Side-chain swaps in a minibinder for FlgD

The target is the basal-body rod modification protein FlgD from a Planctomycetaceae bacterium.

Target sequence: MEVNAAGTTGVSPTPDALANGLNKLTSEDFLKLLITQLQNQDPTEPMGNDELLSQISMLRDLQSNIELSDTLKAMSDSFAANLLSQQLSAAASLIGKLVTGKTENDDVITGVVDRAFLENGKVYVGIGDRRIELSKITSVEVQKAA

Starting binder sequence: SDELLYLQRAFGRIADAFDAYRETAPRESVRSLSRKLTRVLDRLFADPEPGSPPAQLRAVAELIAIAAEFGIDIPN

Predicted starting complex, target first:
């Protein structure tokens, strides 16, 4: 990274932007920093071709690294969303069935599931005004016919 | 499923390891790692069934092996 040219003229990169490196900066943000450096340069000494190509190469590297990291995180997020979707479908399949499990207060309850829902990244089944996290269900039975 | 959870964790851990490597490693090493990891993803997305568990698991194995070449240990 070029030294902060001409001191504090215009807009200086924030400490947070520098501390995170170029991983967190978009190409647009990097261009803004570059334009600020150009605005503060001596107008009688224009930027040379080699310096411009170097700055374009740094922008390309920044964009490539951001895209790789974002792609990997997006893949992780997609699998997380798929897992939650499968869990919600499983919870929905329990509606009308008799389940036993622990509530958030560690009370063991048994009842007929009347709803399935997602809240705060966790899947629940509802039993009246109570709920059981899907992972805390210990048994599932069909309702007995009279 | 166990496979979805593994894949979710693996891609997340690889992303975190790459981000950490970028903060301290020489620029040329980061560029080399980035290119190799990107090539694995490019091959995955060119696969006839890129979303299939075999394709995804193979990609994760390749990403982990490349990270190891750069001294990065990806937790299981």
């Amino acid at each position: 990274m070029e030294v902060n040219a001409a001191g504090t003229t215009g807009v200086s990169p924030t400490p947070d932007a520098l501390a995170n490196g170029l991983n967190k900066l978009t190409s647009e943000d990097f261009l803004k920093l570059l334009i600020t450096q150009l605005q503060n340069q001596d107008p009688t000494e224009p930027m040379g071709n080699d310096e411009l190509l170097s700055q374009i190469s740094m922008l390309r590297d920044l964009q490539s690294n951001i895209e790789l990291s974002d792609t990997l995180k997006a893949m992780s997020d997609s699998f997380a969303a798929n897992l939650l979707s499968q869990q919600l479908s499983a919870a929905a399949s329990l509606i009308g069935k008799l389940v036993t499990g622990k509530t958030e207060n560690d009370d063991v309850i048994t009842g007929v599931v009347d709803r399935a829902f997602l809240e705060n990244g966790k899947v629940y089944v509802g039993i009246g005004d109570r709920r059981i996290e899907l992972s805390k269900i210990t048994s599932v039975e069909v309702q007995k016919a009279a | 499923s166990d496979e979805l959870l593994y894949l979710q964790r693996a891609f997340g851990r690889i992303a975190d390891a790459f981000d950490a490597y970028r903060e301290t490693a020489p620029r040329e090493s980061v560029r080399s790692l980035s290119r190799k990891l990107t090539r694995v993803l490019d091959r995955l997305f060119a696969d006839p069934e890129p979303g299939s568990p075999p394709a995804q698991l193979r990609a994760v194995a390749e990403l982990i092996a490349i990270a190891a070449e750069f001294g990065i240990d990806i937790p299981n």

All structures and binding outcomes here are computed predictions, and none has been measured.

1. What do the binder swaps Gln8Ala, Arg22Ala and Ser34Asn do to the complex? Result: They greatly weaken predicted binding, so the starting binder remains the working design. Originally, Gln8 lies against the target's Ser76, Phe79 and Ala80, while Arg22 touches the target's Asn65 and Ser34 hydrogen-bonds to it. The variant has no reliable placement, and no single swap can be blamed.

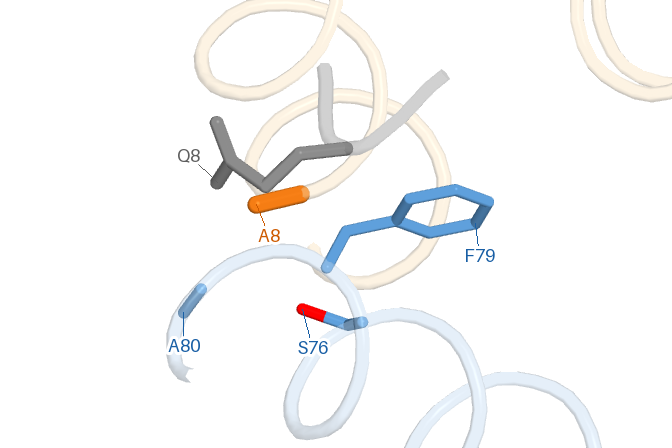
Gln8Ala beside the target's Ser76, Phe79 and Ala80, with the old side chain gray, the new one orange and target residues blue. The close-ups each come from a single predicted structure, whose polar contacts are dashed; the text goes by what most predictions agree on, which may be fewer bonds.

2. How does Ser34Gln alone affect binding strength? Result: Predicted strength drops sharply. Ser34, on the binder's second helix, hydrogen-bonds to the target's Asn65. The longer glutamine may not suit these particular surroundings, but its contacts are too uncertain to tell.

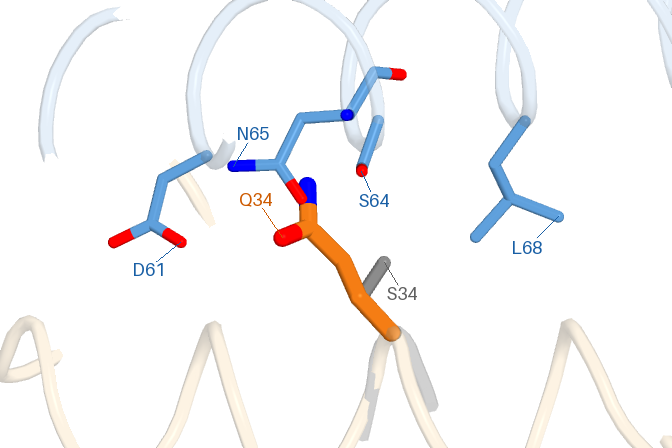
Ser34Gln overlaid on the earlier pose, near the target's Asp61, Ser64, Asn65 and Leu68.

3. Does Val30Asn retain, exceed or fall short of the working design's binding? Result: It falls far short in the prediction. Val30 only grazes the target's Asn65, so lost contact hardly explains why the variant finds no clear pose. Asparagine is polar and a poor helix former, and may unsettle the binder's second helix.

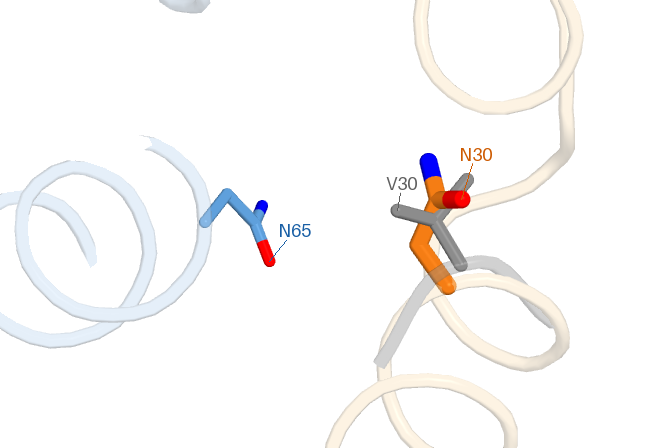
Val30Asn overlaid on the earlier pose, beside the target's Asn65.

4. Should we expect Leu37Val to boost binding? Result: No, expect a steep decline. Leu37, also on the second helix, makes a hydrophobic contact with the target's Leu68. Valine is shorter and branches next to the backbone, so it plausibly cannot fill the same space. The variant does not dock convincingly.

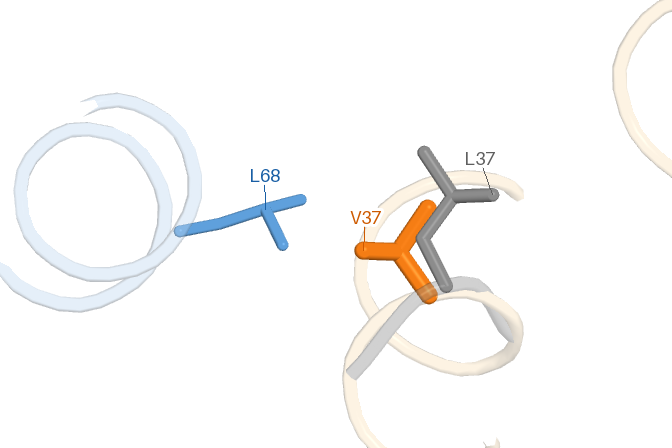
Leu37Val overlaid on the earlier pose, beside the target's Leu68.

5. If only improved binders are worth making, does Ser1Leu with Gly12Gln and Thr38Met qualify? Result: It does not; predicted binding goes far down. All three original residues merely brush the target. Now Leu1 rests on the target's Leu83, Gln86 and Gln87, Met38 meets its Leu68, and both Gln12 and the unchanged Gln8 form new hydrogen bonds to its Ser76. These apparent gains leave the decline unexplained.

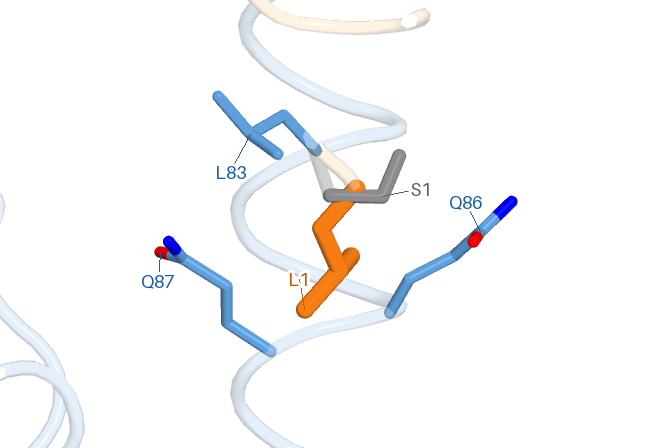
Ser1Leu near the target's Leu83, Gln86 and Gln87, with the old binder overlaid on the new pose.

6. Do Phe11Val, Ala15Leu and Arg27Asn make the binder stick better? Result: No, modelled binding is much worse, with no dependable pose. Phe11 spans the target's Leu72, Met75, Ser76 and Phe79, Ala15 sits against its Leu72 and Lys73, and Arg27 touches its Met58 and forms a salt bridge with its Asp61. Losing the ring, crowding the alanine site or removing the charge could each be responsible.

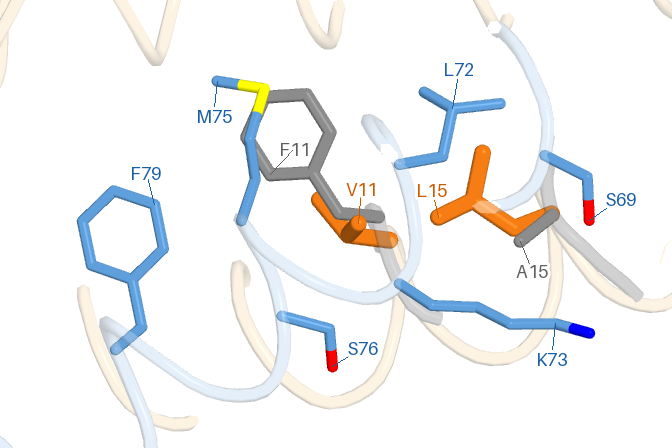
Phe11Val and Ala15Leu overlaid on the earlier pose, near the target's Leu72, Lys73, Met75, Ser76 and Phe79.

7. What does Gln8Ala by itself do to the complex? Result: It strengthens predicted binding, and this variant becomes the working design. Ala8 stops packing against the target's Ser76 but keeps the backbone hydrogen bond to it, along with the contacts to the target's Phe79 and Ala80. A compact, helix-favoring residue may suit this close approach better than flexible glutamine. The loss in round 1 therefore seems to involve the other swaps.

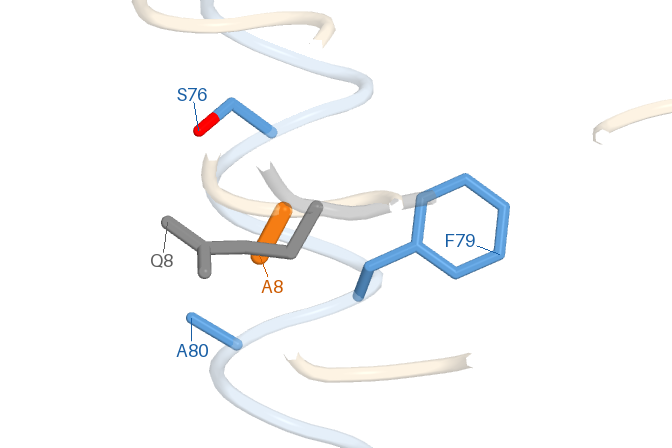
Gln8Ala beside the target's Ser76, Phe79 and Ala80.

8. What is the impact of Ala8Leu, Phe18Met and Gln56Trp on binding strength? Result: Predicted strength decreases greatly, and the binder's position becomes uncertain. Ala8 and the third helix's Gln56 both touch the target's Phe79, so two larger residues might crowd it. Methionine also removes the ring that Phe18 lays against the target's Asn65 and Leu68. These effects cannot be separated.

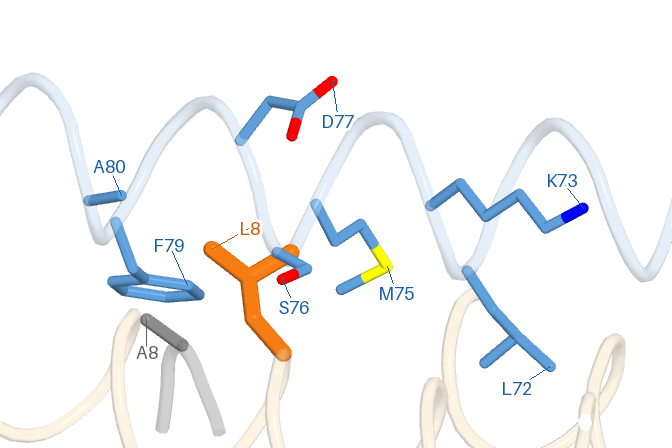
Ala8Leu overlaid on the earlier pose, among target residues including Ser76, Phe79 and Ala80.

9. Does the variant with Ala8Gln, Ala15Ile and Arg22Gln match, beat or trail the working design? Result: It is predicted to trail far behind. Gln8 undoes the gain of round 7. Isoleucine adds bulk where Ala15 meets the target's Leu72 and Lys73, and glutamine shortens the side chain that touches the target's Asn65. Without a trustworthy pose, their shares of the loss are unknown.

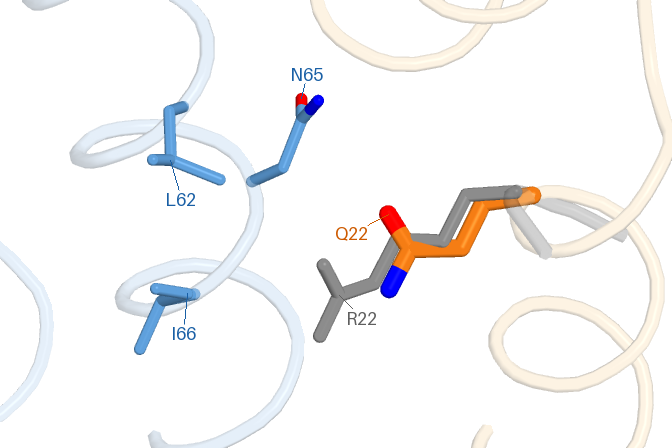
Arg22Gln overlaid on the earlier pose, near the target's Leu62, Asn65 and Ile66.

10. Is Leu7Ile likely to boost binding? Result: No, expect a decline. Leu7, on the first helix, rests on the target's Phe79, whereas Ile7 has no lasting target contact. Leu4 also loses the target's Phe79 and Asn82, and Phe11 its Leu72. New contacts from Gly12's backbone to the target's Ser76 and from Leu41 to its Met75 evidently do not compensate. The two side chains are the same size, so branching probably matters.

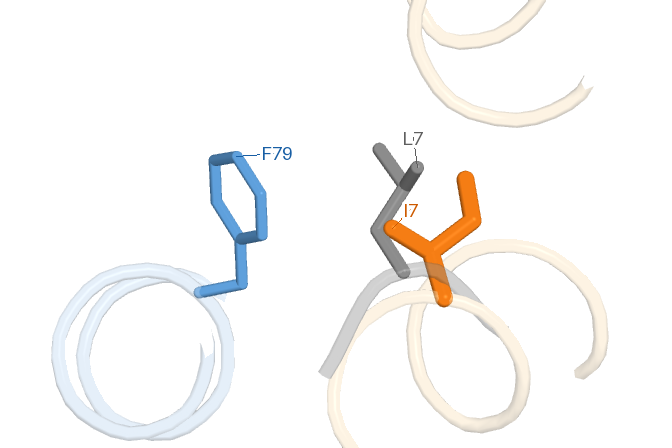
Leu7Ile beside the target's Phe79.

11. On a budget reserved for improvements, does Ala8Ile with Phe18Met and Ser34Met qualify? Result: It does not; computed binding falls steeply and no clear pose emerges. Isoleucine may crowd the target's Phe79 and Ala80. The methionines replace Phe18's ring, beside the target's Leu68, and Ser34's hydroxyl, bonded to its Asn65. Phe18Met also appears in round 8, but neither round isolates it.

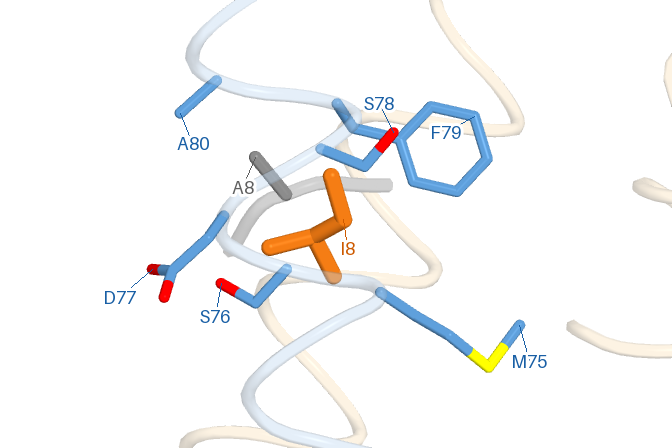
Ala8Ile overlaid on the earlier pose, among target residues including Ser76, Phe79 and Ala80.

12. Do Ala8Gly, Phe11His and Arg31Tyr help the binder hold on? Result: No, predicted binding is far worse, and the docking is unreliable. Glycine removes the methyl group near the target's Phe79 and may loosen the helix. Histidine brings polarity to the largely hydrophobic patch under Phe11. Tyrosine cannot reproduce the salt bridge to the target's Asp61 made by Arg31, which also hydrogen-bonds to the target's Ser57. Any of these could contribute.

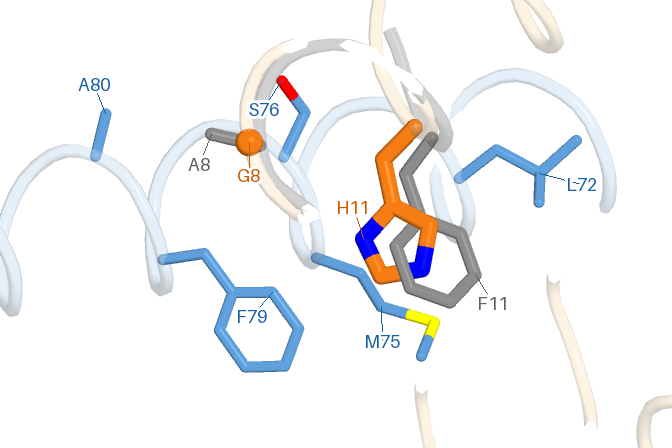
Phe11His and Ala8Gly overlaid on the earlier pose, near the target's Leu72, Met75, Ser76, Phe79 and Ala80.

13. What does Phe18Tyr do to the strength of the complex? Result: Nothing notable is predicted, and the swap is not kept. The pose shifts, and the ring stays on the target's Leu68 while trading its Asn65 for Ser69. Arg31 loses its salt bridge and Ser34 its hydrogen bond, but Arg22 pairs with the target's Glu67 and Phe45 reaches its Arg60. The gains and losses appear to balance.

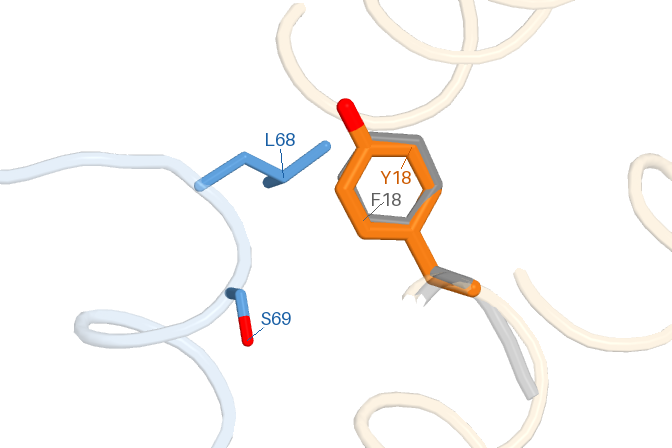
Phe18Tyr beside the target's Leu68 and Ser69, with the old binder overlaid on the new pose.

14. How do Arg22Ala, Ser34Gln and Pro54Ala affect binding strength? Result: Predicted strength increases, and all three enter the working design. Ala22 now only skims the target's Asn65, and Gln34 exchanges serine's hydrogen bond for packing against the target's Ser64 and Leu68. Position 54, on the third helix, has no steady target contact either way. Arg27 gains a hydrogen bond to the backbone of the target's Ser57, while Ile14 loses touch with its Leu72. No swap earns the credit alone, and the contrast with round 2 suggests that Gln34 depends on the accompanying changes.

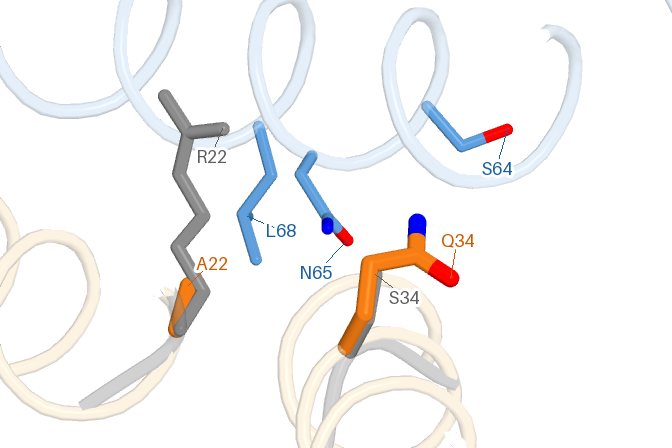
Ser34Gln and Arg22Ala near the target's Ser64, Asn65 and Leu68, with the old binder overlaid on the new pose.

15. Does Leu4Ala retain, exceed or fall short of the working design's binding? Result: It is predicted to fall short. Leu4, near the start of the first helix, lies against the target's Phe79, Asn82, Leu83 and Gln86. Alanine hardly reaches the first three and misses the last, so reduced hydrophobic packing is the likely cause.

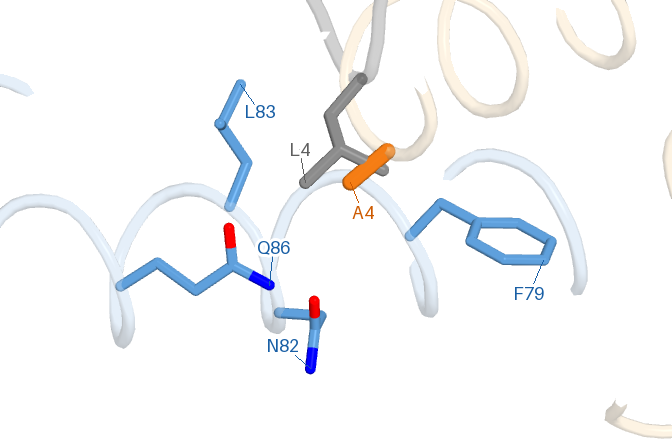
Leu4Ala beside the target's Phe79, Asn82, Leu83 and Gln86.

16. Should we expect a boost from Gln56Asp? Result: No, expect little change, and the swap is not kept. Aspartate touches the target's Phe79 as glutamine does, and Ile14 regains contact with the target's Leu72. This position seems to tolerate a shorter, charged residue.

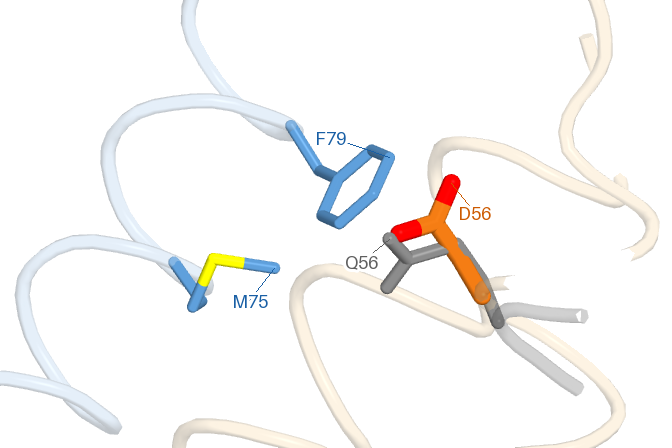
Gln56Asp near the target's Met75 and Phe79.

The best design is that of round 14, carrying Gln8Ala, Arg22Ala, Ser34Gln and Pro54Ala. It has a confidently modelled interface and is predicted to bind far better than the starting binder.

Final binder sequence: SDELLYLARAFGRIADAFDAYAETAPRESVRSLQRKLTRVLDRLFADPEPGSPAAQLRAVAELIAIAAEFGIDIPN

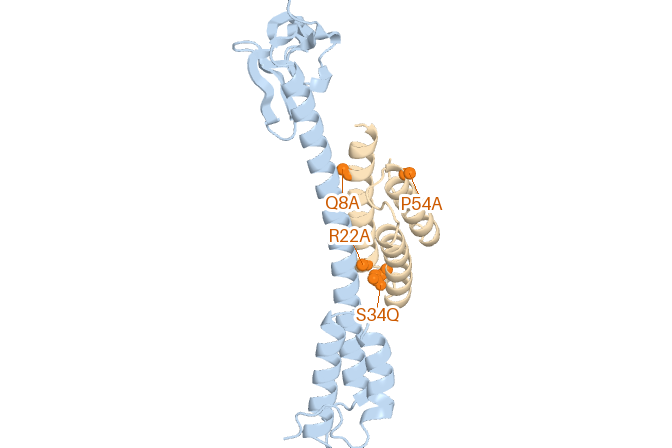
The final complex, with the target pale blue, the binder pale orange and side chains that differ from the start as orange spheres.

Against this target, the predictions favor hydrophobic side chains along the helical stripe of Leu68, Leu72, Met75, Phe79 and Leu83. Single swaps support leucine at binder positions 4, 7 and 37, and alanine over glutamine at 8. Position 18 accepts either phenylalanine or tyrosine, and 56 either glutamine or aspartate. Leu5, Phe11, Ala15, Leu41 and Phe45 complete the packing, though none is tested alone.

On the polar side, the modelled interface pairs the binder's Arg27 and Arg31 with the target's Asp61, and its Asp19 with the target's Ser69 and Lys73. Gln34 is favored only in the company of Ala8, Ala22 and Ala54. The predictions argue against shortening or rebranching the key leucines, placing asparagine at 30, and assuming that added contacts mean a better binder.